# Side-chain preferences of a minibinder against a FaeA-like protein

The target is a FaeA-like family protein from Enterobacterales: MGGTMRSEKLPRQLKKQEILKTLHRLCKNRASVQGGKGYLPEPEHWPKTRELSDSCGVSIYTTRAILLQLVEEGKVIKSPKSLLNSLRWYVKEESEH

The starting design is an 86-residue minibinder: SPNEFEVLWVDKEGRYLAFRDEEGNIGILERDKDGKFYVYEVATGKTYAMSEQDVLDIANIAKEVNEEAGEAIRLWLSGNWYLLFQ

Modelled complex:
Amino acid sequence: MGGTMRSEKLPRQLKKQEILKTLHRLCKNRASVQGGKGYLPEPEHWPKTRELSDSCGVSIYTTRAILLQLVEEGKVIKSPKSLLNSLRWYVKEESEH
Amino acid sequence: SPNEFEVLWVDKEGRYLAFRDEEGNIGILERDKDGKFYVYEVATGKTYAMSEQDVLDIANIAKEVNEEAGEAIRLWLSGNWYLLFQ
């Protein structure tokens, strides 16, 4: 039972949880303004990376890396590349079962 | 294109690397005399401690947009910054 490499990931996992929680909050606010629950606003209105990094106290570069990981995990949607130089993020809602 | 990741400047002694990311944010990576890494965000004036993996994450993101920029950051991180001056 050797040591684990997971100790280096504990701060990353806590940052990741906080970023996702904050994104949920920001997306909920956007949805209420743009037409209510279940409505996907236009990407121009999705939260920016800076909004998340400022709220969570994490550098914008680490925040982006975590958000890209969450996209890969299917939990977050990234805005289209052609949108105005600004990466935007939206929580991916799961369908009701 | 305006969404490209660029390395803007690297000092000769490998202490600093300045970059502009694909969103136009300018950061300055630093390694101190003890081998610890930091990033300075120009827009906010804030400095954050960075692990080696955090710097690798930046390099990997850069590589997906601009392979030359990603390689430059990787070389800087690994102690091979001298190759950037050739």

The site centres on target Y61, a helical residue that follows the target's V58, S59 and I60. Around it lie the positively charged target residues R12, R50 and R64. The binder covers this patch with a β-sheet, an acidic loop and its first helix.

All structures and effects described here come from computation, not experiment. Each mutant is built on and compared with the working design, the best sequence up to that point. Target residues are labelled as such; all others belong to the binder.

## Around target Y61 and R64

The I26S change seems to hurt predicted binding greatly. I26 hydrogen-bonds to target Y61 through its backbone, which serine could also do, yet the mutant cannot be placed reliably on the target. The contacts do not explain this; isoleucine may help hold the third strand in shape.

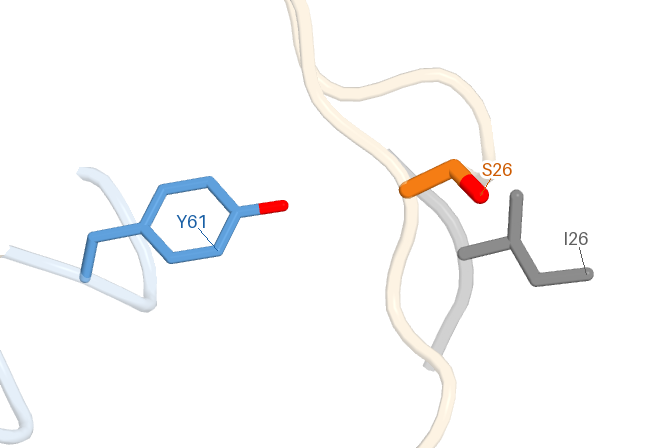
I26S beside target Y61, with the old side chain in gray, the new one in orange and the target in blue. These views use one predicted model apiece and draw its polar contacts as dashes; a bond that most other predictions lack is treated as absent in the text.

With E22D, the binder is expected to bind much more strongly. E22 forms a salt bridge with target R64 and rests against target R64 and L87, whereas aspartate keeps only the bridge. Elsewhere, D21 loses its own bridge to target R64, and T44 meets target R50. The shorter acid may let the binder seat more favorably. This mutant becomes the working design.

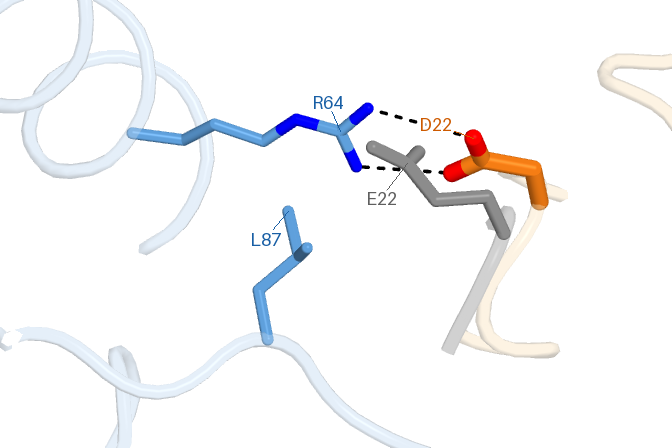
E22D with target R64 and L87.

The binder bearing F19L+E41W falls far below the working design in the prediction. F19 normally lies against target Y61, while E41 pairs with target R50 and hydrogen-bonds to the backbone of target I60. The mutant yields no dependable complex. Removing the ring or replacing the acid with a bulky group could each be responsible.

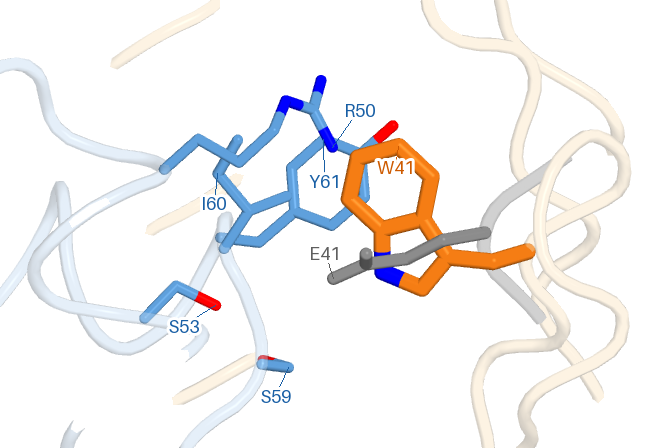
E41W with target R50, S59, I60 and Y61.

## The first helix and the charged contacts

M50Q: modelled binding holds steady against the working design. Both side chains only graze target S59 and T62, so polarity here appears to matter little. D21 gains contact with target Y61, while E23 loses its bridge to target R64 and I61 leaves target L68. Methionine is retained.

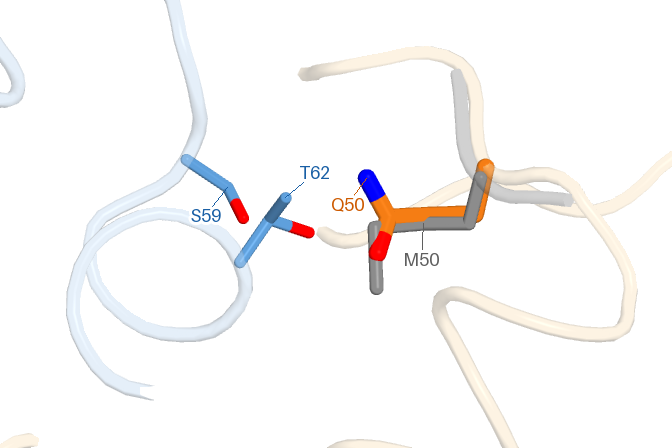
M50Q near target S59 and T62.

The I61E+W81F change seems to weaken predicted binding. I61 sits against target R64, A65 and L68; glutamate adds a salt bridge to the arginine but loses the alanine. Position 81 makes no lasting target contact in either form. A nonpolar residue may suit position 61 better, although an effect of W81F on the fold cannot be excluded.

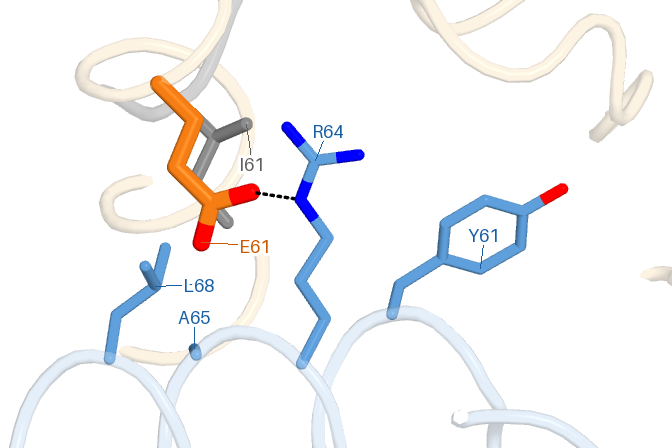
I61E with target Y61, R64, A65 and L68.

If the binder carries E23W+D57Q, it is predicted to bind far less strongly. E23 bridges to target R64 and hydrogen-bonds to the backbone of target L87, and D57 bridges to target R12. With both acids gone, no trustworthy binding mode emerges. Poorer charge complementarity is a plausible cause, but the share of each mutation is unclear.

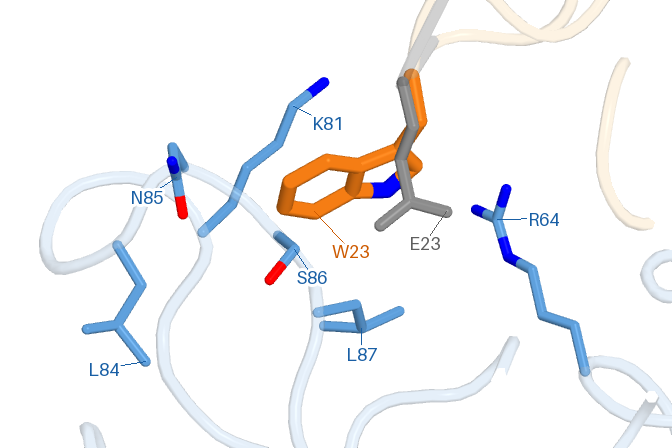
E23W with target R64, S86 and L87.

The E41I mutant is computed to underperform the working design. Isoleucine contacts target Y61 but cannot make glutamate's bonds to target R50 and the target I60 backbone. E23 also loses its bridge to target R64, and G27 its hydrogen bond to target Y61. New hydrogen bonds from D21 and D54 apparently do not compensate.

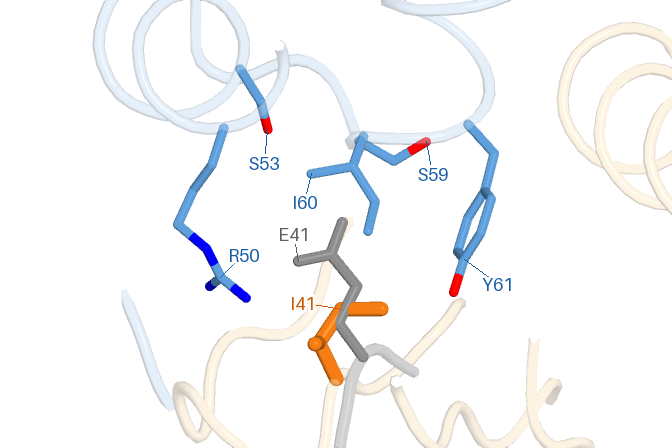
E41I with target R50, I60 and Y61.

Y48F+D54T: predicted binding deteriorates sharply. Phenylalanine stays against target V58 and S59 but no longer reaches target G57. Threonine touches target T62 and reduces the salt bridge with target R12 to a hydrogen bond. The lost charge is a likely cost, though the missing tyrosine hydroxyl may also contribute.

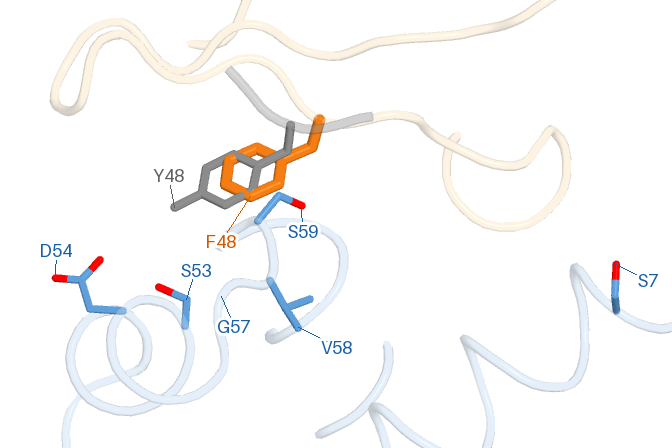
Y48F with target G57, V58 and S59.

## The face of the sheet

The G27S+T44V change seems to help predicted binding. G27 offers target Y61 only a backbone hydrogen bond, whereas serine both hydrogen-bonds to that tyrosine and nestles against it. Valine, like threonine, contacts target R50. Hydrogen bonds also appear from D21 to target Y61 and from E41 to target S59, although E23 loses its bridge to target R64. A closer fit around the tyrosine may explain the gain, but neither mutation is tested alone. Both enter the working design.

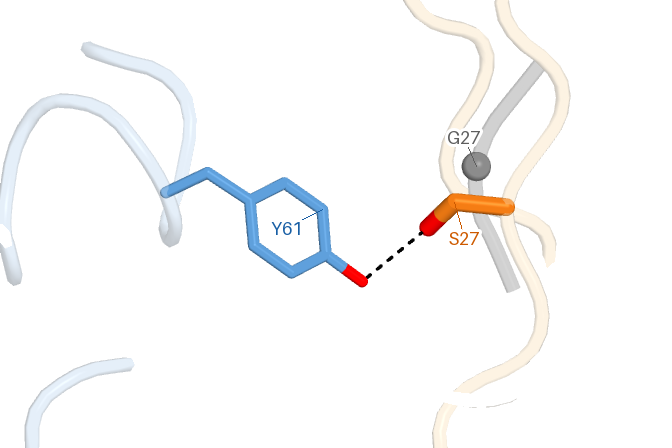
G27S beside target Y61.

Given F19L+Y48F, the binder is expected to bind much more weakly. Leucine still touches target Y61, and phenylalanine still covers target G57 to S59, so the direct contacts explain little. However, V39 and E41 lose contact with target Y61 as F5 gains it, suggesting a less favorable arrangement around the ring.

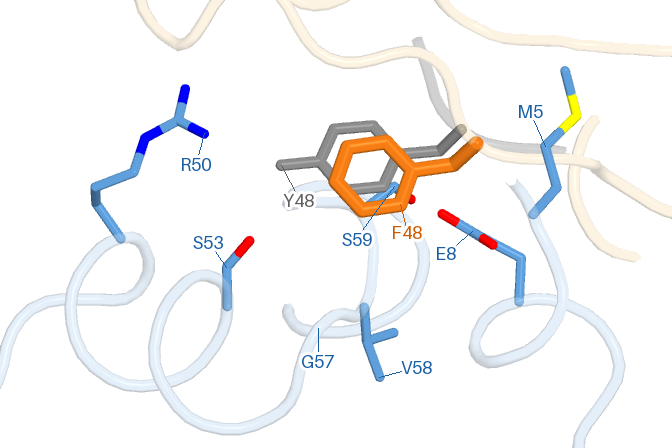
Y48F with target G57, V58, S59 and their neighbors.

The binder bearing V7I+T47Y performs like the working design in the model. Position 7 has no persistent target contact before or after. T47 skims target T4 and M5, and tyrosine skims only the latter. The extra bulk seems to find little to engage, and neither mutation is kept.

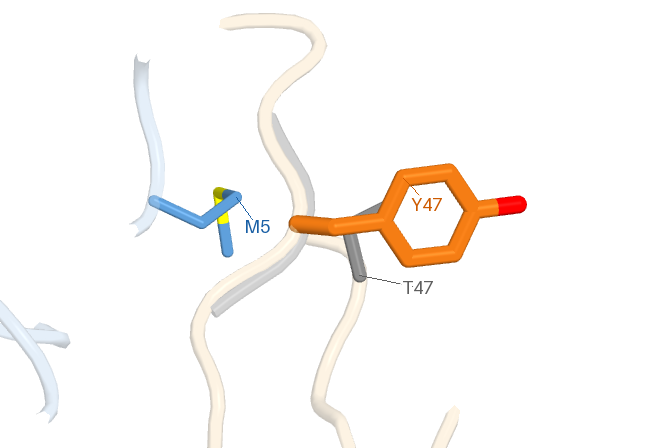
T47Y near target M5.

A49L: computed binding is essentially unchanged. A glancing contact with target K9 gives way to an equally faint one with target E8, consistent with a position at the margin of the site. Alanine stays.

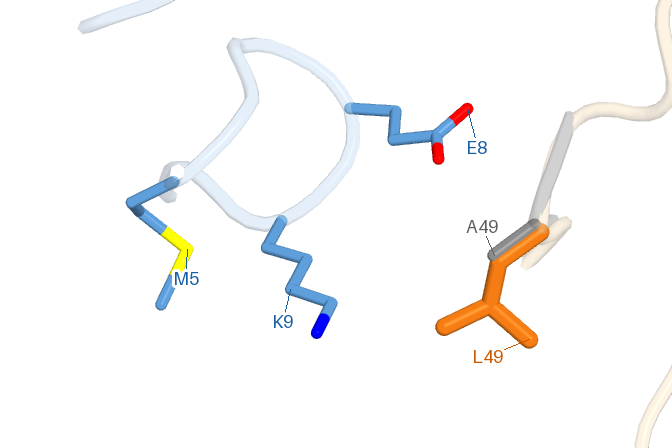
A49L near target M5, E8 and K9.

The E41M+M50R change seems to damage predicted binding severely. E41 now bonds to target R50, S59 and the I60 backbone, while M50 only brushes the target. The mutant has no reliable placement. Methionine cannot reproduce that polar network, and arginine adds positive charge near a basic surface, so both may contribute.

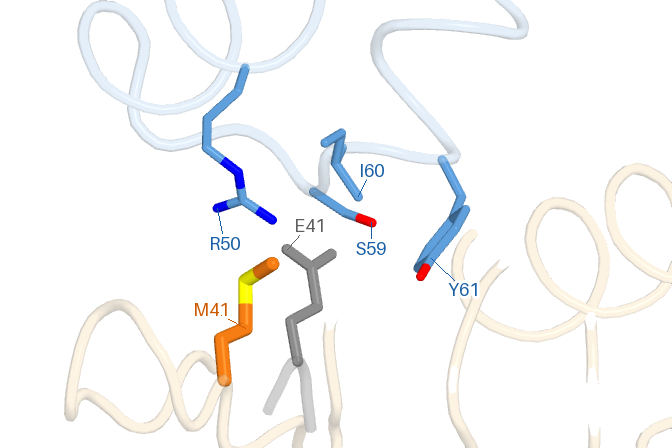
E41M with target R50, S59, I60 and Y61.

With R20K, the binder is predicted to bind about as strongly as before. Neither side chain engages the target consistently, and the charge is conserved. The mutation is not carried forward.

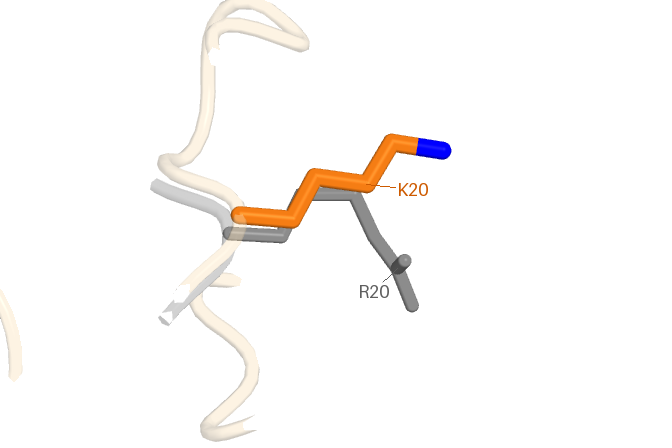
R20K, with no target residue close enough to be drawn.

The F19V mutant falls far short of the working design in modelled binding. Valine scarcely reaches target Y61, and V39 again loses that contact as F5 gains it. The hydrogen bond from E41 to target S59 also disappears. This single mutation suggests that a large aromatic ring at position 19 supports the surrounding contacts, in keeping with both mutants containing F19L.

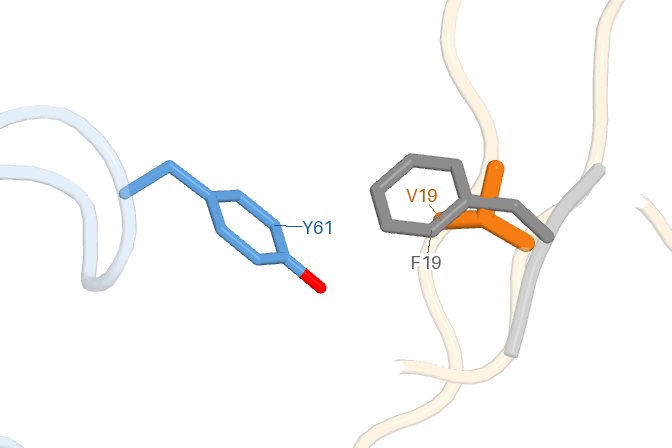
F19V beside target Y61.

## The acidic rim

E23W: predicted binding declines relative to the working design. Glutamate touches target S86 and hydrogen-bonds to the backbone of target L87. Tryptophan instead lies against target T49, I60 and R64, while N25 loses target I60 and V39 loses target Y61. The new surface apparently does not repay the lost hydrogen bond and disturbed packing.

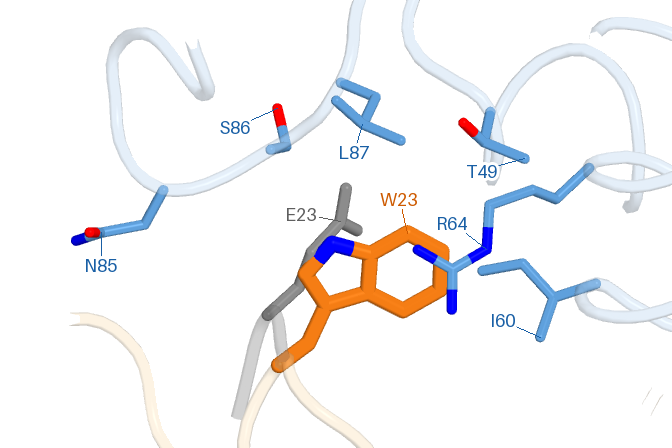
E23W with target T49, I60, R64, S86 and L87.

The D54L change seems to hurt computed binding badly. The salt bridge to target R12 disappears, leucine settles against target Y61, and the binder shifts. F19 and D21 lose their hold on that tyrosine, although D21 regains its bridge to target R64. The acid may therefore help keep the binder in register.

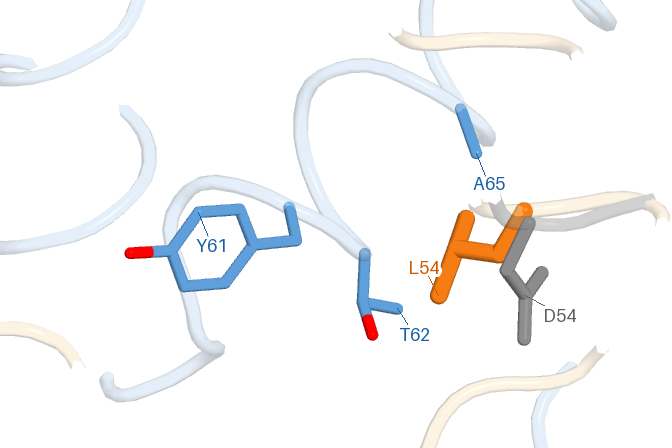
D54L with target Y61, T62 and A65, the old binder laid onto the new pose.

If the binder carries D54E, it is expected to bind about as well as the working design. Glutamate exchanges the bridge to target R12 for one to target K15 and also contacts target T62. Set beside the leucine and threonine mutants, this suggests that charge matters more than length here. Aspartate is retained.

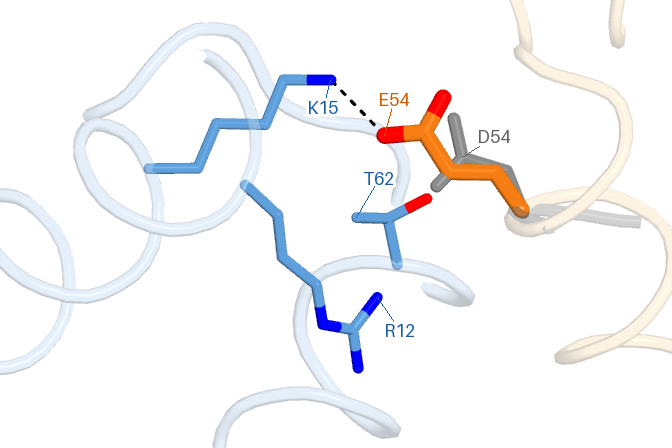
D54E with target R12, K15 and T62.

## The whole interface

The best design of the series carries E22D+G27S+T44V. It ranks far above the start, and its interface is predicted with confidence.

Its sequence is: SPNEFEVLWVDKEGRYLAFRDDEGNISILERDKDGKFYVYEVAVGKTYAMSEQDVLDIANIAKEVNEEAGEAIRLWLSGNWYLLFQ

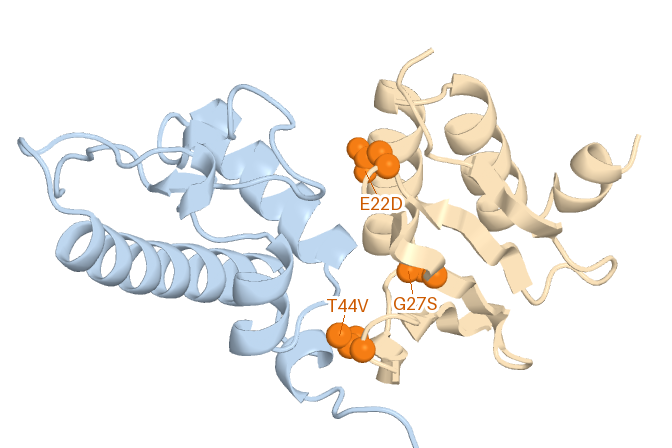
The final complex, with the target in pale blue, the binder in pale orange and the side chains changed by E22D+G27S+T44V as orange spheres.

The predictions favor a close enclosure of target Y61, with aromatic F19, aliphatic V39, I58 and I61, and hydrogen bonds from D21 and S27. Serine at 27 is supported only together with valine at 44, which contacts target R50. Isoleucine is preferred to serine at 26. Tyrosine is the safer choice at 48, over target G57 to S59, although phenylalanine is tested only alongside other mutations.

Around this core, the models favor acids: a short one at 22 for target R64, glutamate at 23 for the target L87 backbone, and glutamate at 41 for target R50, S59 and I60. Position 54 accepts either acid, reaching target R12 or K15, and D57 also pairs with target R12.

The changes predicted to be worth avoiding are shrinking F19 and replacing the acids at 23, 41 or 54 with hydrophobic residues, even where these make new contacts. The substitutions V7I+T47Y, R20K, A49L and M50Q, at or beyond the edge of the site, make little predicted difference.